User: How does this 67-residue minibinder sit on its target, a DinB family protein from a Chloroflexota bacterium?

Target: MEVAEFIQHALERVTRSTTRVLTGLNDEELMWRPGPECNSIALILFHGARSEDSFIQERVLGQPQIWESEEWHKKLNMQPSDRGAGLTSEQIVAFHVVDTKTLMSYCEAVRARTMAYLKDKKSSDFDRIVKMARFGDMPVGAVFALVLVHTAEHIGDISYLRGMQRGLNK

Starting binder: SRGFIKPEDQLAFRKAFFEVYKNEGTTATKKFFGERYPQLSQDDILELKDLQDDGASDAEVDEWFRR

A model of the two together, with the target as the first chain:
Amino acid sequence: MEVAEFIQHALERVTRSTTRVLTGLNDEELMWRPGPECNSIALILFHGARSEDSFIQERVLGQPQIWESEEWHKKLNMQPSDRGAGLTSEQIVAFHVVDTKTLMSYCEAVRARTMAYLKDKKSSDFDRIVKMARFGDMPVGAVFALVLVHTAEHIGDISYLRGMQRGLNK
Amino acid sequence: SRGFIKPEDQLAFRKAFFEVYKNEGTTATKKFFGERYPQLSQDDILELKDLQDDGASDAEVDEWFRR
């Protein structure tokens, strides 16, 4: 199995898992937080998509994030700098996604661009070293590993938050 | 080091950087500061942006100026 095929398969599995853990949730459930310093499902989704957009489009490809090039910050009534990371307790409380369908569309668009990158890649293309700022220098393959692990961790968090609200397996 | 930005100017630089980034986004920030400060690489600019995104302490930002 080639590196690109492995990554594609793993991303397809985490995409299906994300869809599964979100199925049937309404806006109130997406915004719900178990305590004053806790994330909501919506905030986790937002941060995850912003991270993948940055890592793949900006750092790997050297292109503008689709957050900016497709003006998703305007569609979500947010600032260009909003990432859902490094938030104070007050900022977490104030976090509100006006349109959850638009948030889901952004997440889908980011994933589609990630999958488009992989479509014509050879295994050797993942050996190229990229600068990841605070993460240091790493090969493109390691950036995809970071995206996969980060996404899987978020699925676990979302699944737990769903279970807190709906009960296990509901 | 980024000592071409003198210590007395560093607070004003940080405020200007954050205002451009907050209002205009990453592409505009890279262009504006890259043109005005040819000593800054694109990676330098992106690193400071990431520090601000992550809520870095004043000490962490001060270290960025020293590196």

Model: On binder helix 3, D50, D53 and D54 form salt bridges among target R59, R83 and R134, while L46 rests against target E58 and R59. On helix 2, T26 and T27 hydrogen-bond to target E68. All structures and binding changes reflect a model's assessment of each variant's interface, not measurements. Each mutant is compared with the parent, the best design so far.

User: What comes of G to K at position 25 and T to K at position 26?

Model: Loop residue G25 grazes target E68 and P80, and T26 bonds to E68 through backbone and side chain. Predicted affinity falls sharply, with no reliable pose. Long lysines may crowd this spot despite their complementary charge.

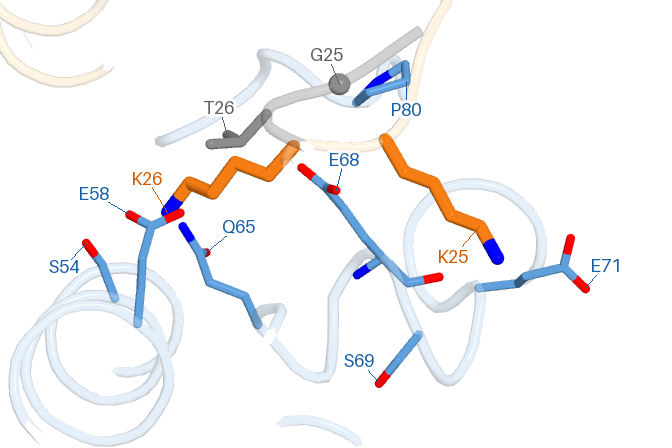
G to K at position 25 and T to K at position 26, overlaid on the parent's pose near target E68 and P80, with old side chains gray, new ones orange and target residues blue. In every panel, a dashed line is a polar contact in that particular model; only those that persist from model to model count as bonds in the text.

User: And T to I at position 27 with D to A at position 54?

Model: T27 bonds to target E68, and D54 pairs with target R134. The mutant ranks worse, and its placement is uncertain. Neither new side chain can make polar contacts, so either could be responsible.

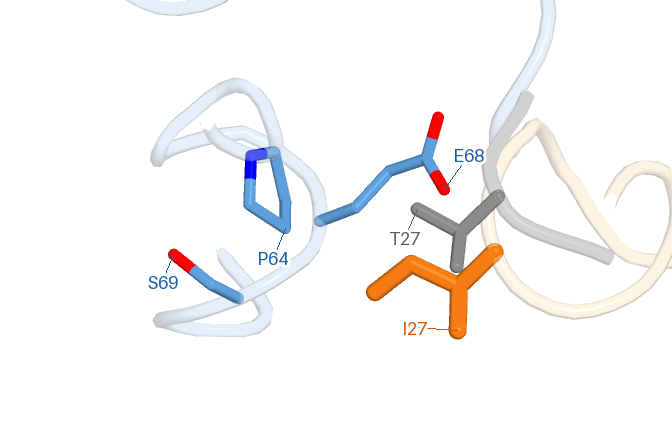
T to I at position 27, near target P64, E68 and S69.

User: What about T to S at position 26 and E to D at position 47?

Model: T26 holds target E68, while E47, on helix 3, only brushes target R59 and A133. This mutant scores far above the parent and replaces it. S26 keeps the backbone bond to E68 and adds a hydrogen bond to target E58, which binder K30 now pairs with. D47 bridges to R59 and lies against A133, and binder K49 is no longer near the like charge of target R83. Smaller side chains may allow closer seating, though neither substitution is isolated.

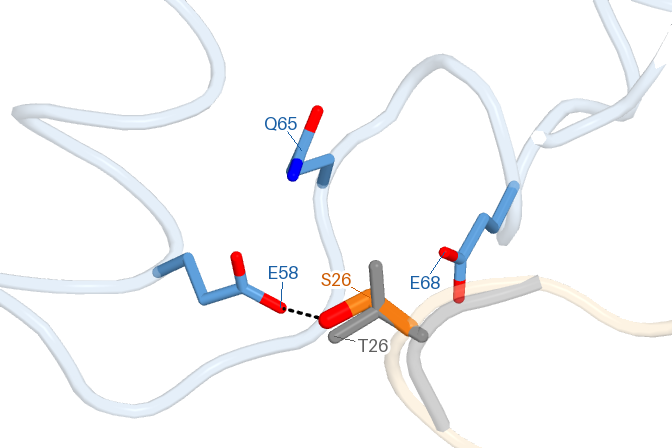
T to S at position 26, near target E58, Q65 and E68.

User: How about E to L at position 24 and D to E at position 47?

Model: E24, on helix 1, skims target P80, and D47 pairs with target R59. Computed binding goes down. L24 stays peripheral, but positions 43 and 47 both lose their bridges to R59, and binder K49 lies near target R59 and R83. Poorer charge pairing may be the cost.

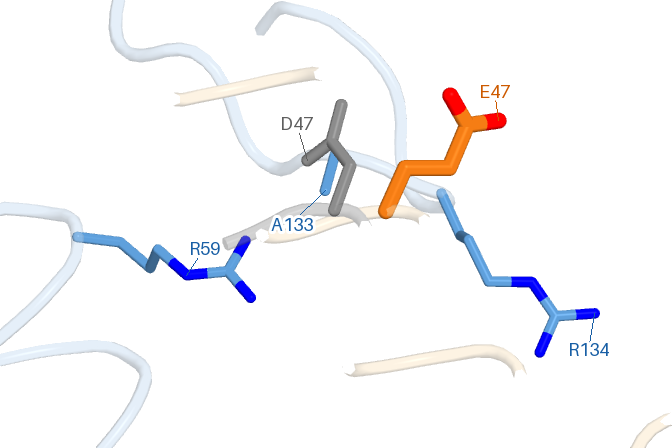
D to E at position 47, near target R59, A133 and R134.

User: Suppose the substitutions are Y to N at position 21, E to M at position 24, K to L at position 30 and L to E at position 46?

Model: Y21 leans on target S81, E24 skims target P80, K30 pairs with target E58, and L46 touches E58 and target R59. The mutant ranks far worse, without a dependable pose. Removing a positive partner of E58 while placing an acid beside it plausibly hurts.

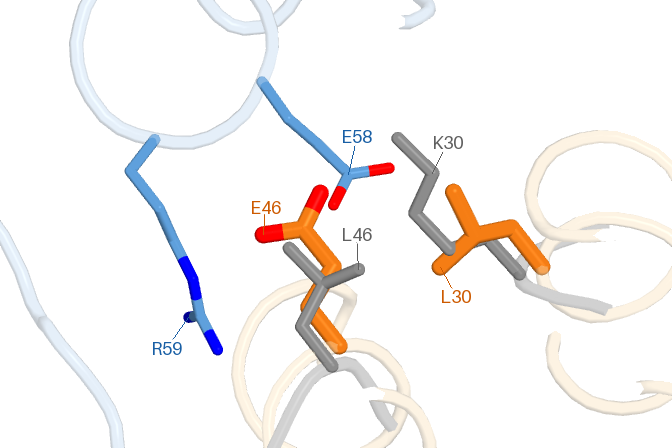
L to E at position 46 and K to L at position 30, near target E58 and R59.

User: What do L to I at position 46 and D to S at position 50 do?

Model: L46 lies against target E58 and R59, and D50 bridges to R59. Predicted affinity falls steeply, leaving the pose unresolved. Serine lacks the charge, and isoleucine, branched near the backbone, may fit the helix less well.

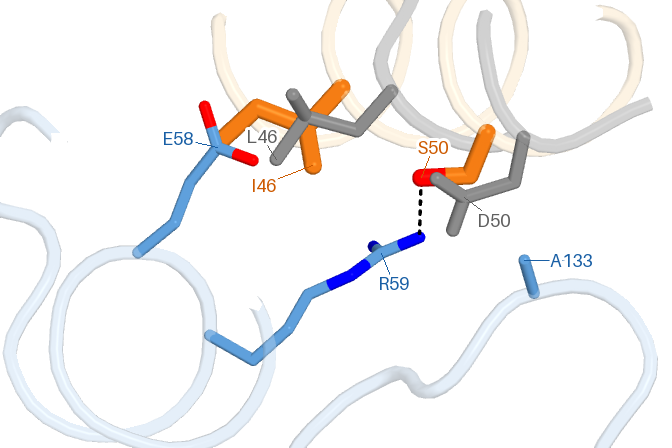
L to I at position 46 and D to S at position 50, near target E58, R59 and A133.

User: And D to V at position 43 with D to E at position 50?

Model: Both aspartates, on helix 3, pair with target R59. This scores far below the parent, with no trustworthy placement. Valine removes one charge and glutamate extends the other, which may disrupt the acidic cluster around R59.

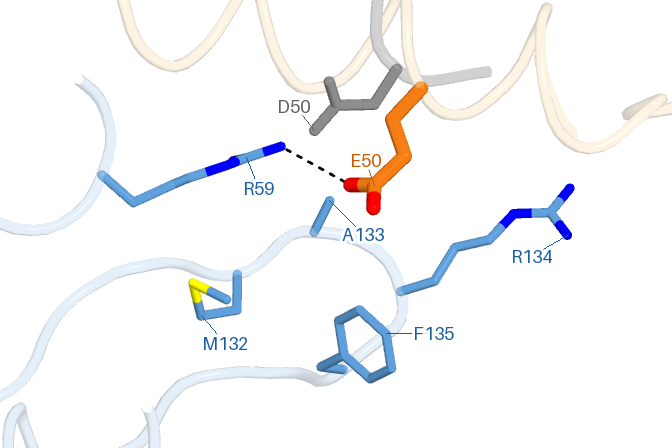
D to E at position 50, near target R59, A133 and R134.

User: What about Y to L at position 21, L to F at position 46, D to R at position 50 and D to N at position 53?

Model: Y21 touches target S81, L46 and D50 engage target R59, and D53 rests on target R83. Computed binding goes far down, and no clear pose emerges. An arginine facing R59 is a likely culprit, though the other substitutions may contribute.

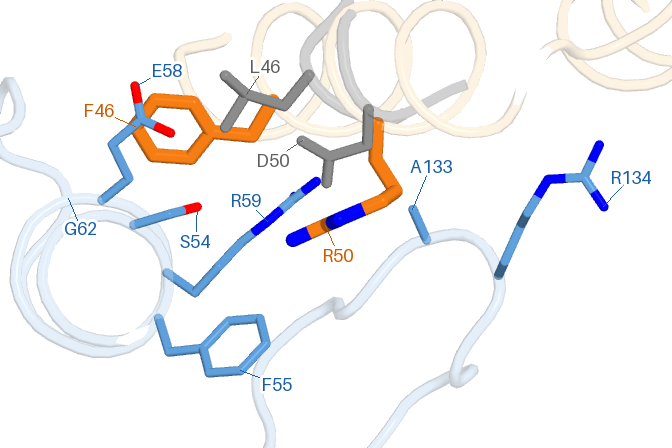
L to F at position 46 and D to R at position 50, near target E58, R59 and R134.

User: How do Y to I at position 21 and K to M at position 30 fare?

Model: Y21 meets target S81, and K30 pairs with target E58. The mutant ranks far worse. Neither replacement keeps a consistent contact, although binder D50 gains a bridge to target R83. This suggests that the aromatic ring, the positive charge or both matter.

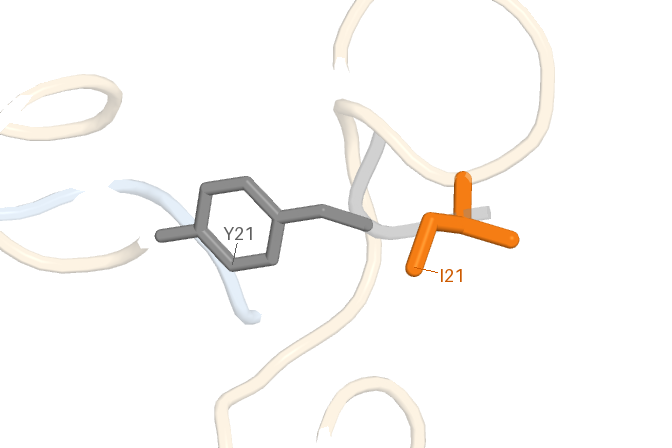
Y to I at position 21, with the parent overlaid on the mutant's pose and no target residue close enough to draw.

User: And E to K at position 24 with S to H at position 26?

Model: E24 grazes target P80, while S26 bonds to target E58 and E68. Predicted affinity falls a long way, and the pose is uncertain. Histidine may be too bulky here, as lysine may have been.

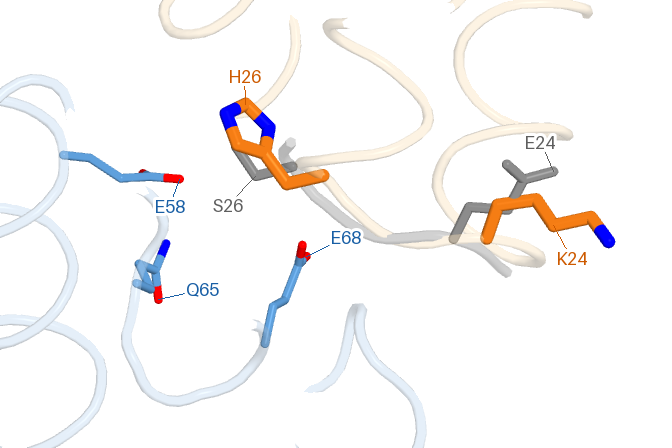
S to H at position 26 and E to K at position 24, with target E58, Q65 and E68.

User: What follows from L to F at position 46 and D to E at position 54?

Model: L46 touches target E58 and R59, with a backbone bond to the latter, and D54 pairs with target R134. The mutant scores below the parent. E54 bridges to target R83 instead, still touching R134. F46 keeps the packing, but the backbone bond and binder D43's bridge to R59 disappear. The new contacts may not repay those losses.

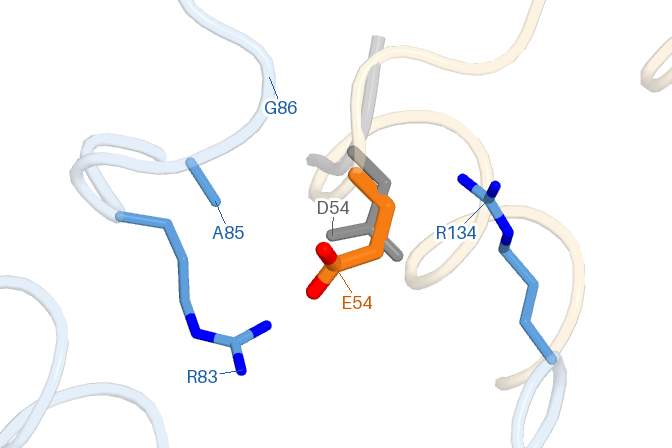
D to E at position 54, near target R83, A85 and R134.

User: What about S to T at position 26, L to D at position 46, D to E at position 47 and D to S at position 53?

Model: S26 bonds to target E58 and E68, L46 and D47 engage target R59, and D53 touches target R83. Computed binding goes down sharply. T26 bonds only to E68, binder D43 and E47 lack bridges to R59, and S53 still touches R83. D46 pairs with R59 but sits beside the negative E58. That repulsion and the lost bonds may outweigh new bridges from binder D50 and D54 to R83.

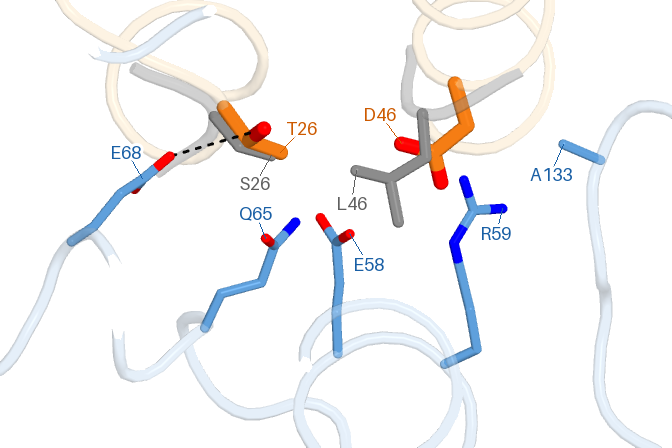
L to D at position 46 and S to T at position 26, near target E58, R59 and E68.

User: And D to E at position 47 with D to Y at position 54?

Model: D47 pairs with target R59, and D54 with target R134. Predicted affinity rises, making this the parent. Y54 hydrogen-bonds to target R83 and lies against target A85, R134 and F135. E47 makes only glancing contact, and binder D43 and L46 lose their polar links to R59. Since earlier mutants restoring E47 rank worse, the ring's broad packing is the likelier source of the gain, though it is not tested alone.

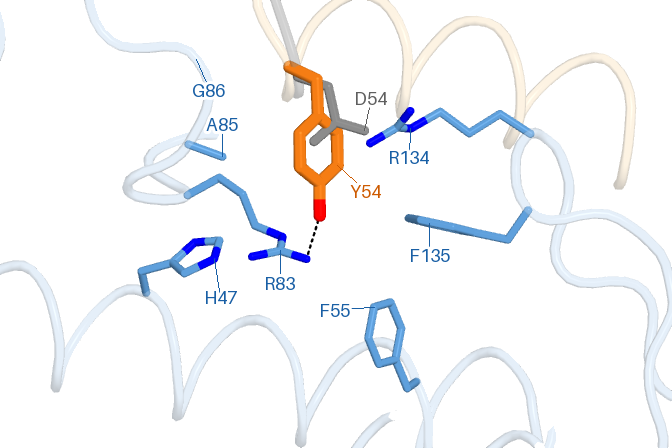
D to Y at position 54, near target R83, A85, R134 and F135.

User: How about L to F at position 48 and S to P at position 57?

Model: Neither L48, on helix 3, nor S57, in the following loop, has a lasting target contact. Computed binding is essentially unchanged, so the parent stays. The new residues also lie off the interface, which probably explains it.

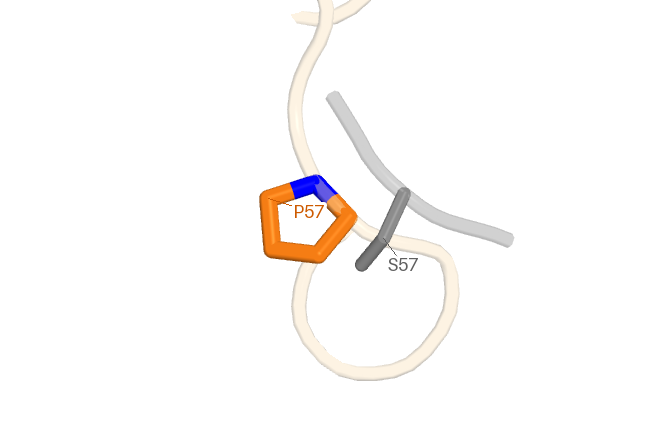
S to P at position 57, with no target residue close enough to draw.

User: What comes of Y to E at position 21, S to R at position 26, E to W at position 47 and G to T at position 55?

Model: Y21 touches target S81, and S26 bonds to target E58 and E68. E47 brushes target A133 and R134, and loop residue G55 grazes target G86. The mutant scores far below the parent and cannot be placed reliably. Bulk at 26 and loss of the ring at 21 are again plausible causes.

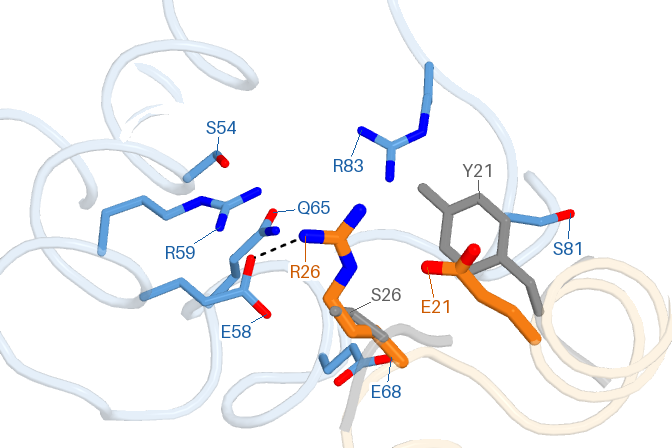
S to R at position 26 and Y to E at position 21, near target E58, E68 and S81.

User: And F to Y at position 18, L to F at position 48, S to P at position 57 and V to I at position 61?

Model: F18 on helix 1, V61 on helix 4, L48 and S57 all lack persistent target contacts. The mutant ranks better and becomes the parent. The replacements stay off the interface too, so direct contacts do not explain it. Elsewhere, binder D50 gains a bond to the backbone of target R134 and binder E47 settles against target A133, though binder D43 nears the like-charged target D137. Because F48 and P57 together were neutral, Y18 or I61 may adjust the fold.

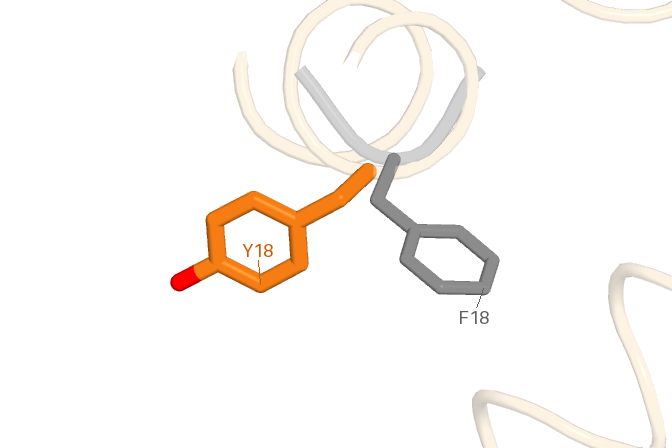
F to Y at position 18, with no target residue close enough to draw.

User: Which design is best overall?

Model: This latest parent, carrying S26, Y54, Y18, F48, P57 and I61, with position 47 back to E. It scores far above the start, with a confidently predicted interface.

Final binder: SRGFIKPEDQLAFRKAFYEVYKNEGSTATKKFFGERYPQLSQDDILEFKDLQDYGAPDAEIDEWFRR

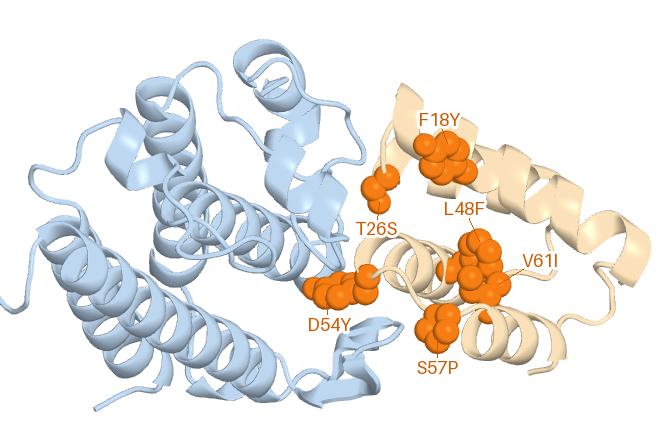
The final complex, with the target pale blue, the binder pale orange and side chains that differ from the start as orange spheres.

User: What does this target want from a binder?

Model: The predictions favor two contact patches. Against target E58 and E68, the binder offers small hydroxyl-bearing S26 and T27 and a positive K30, with aromatic Y21 on target S81. Against the target's arginines, it offers nonpolar L46 and acidic D50 at R59, D53 at R83, and L51 and E60 at R134, while Y54 reaches target R83, A85 and F135.

They disfavor bulk at binder position 26, an acid at 46, and replacing Y21, K30 or D50. Since every mutant combines substitutions, each of these preferences remains an inference.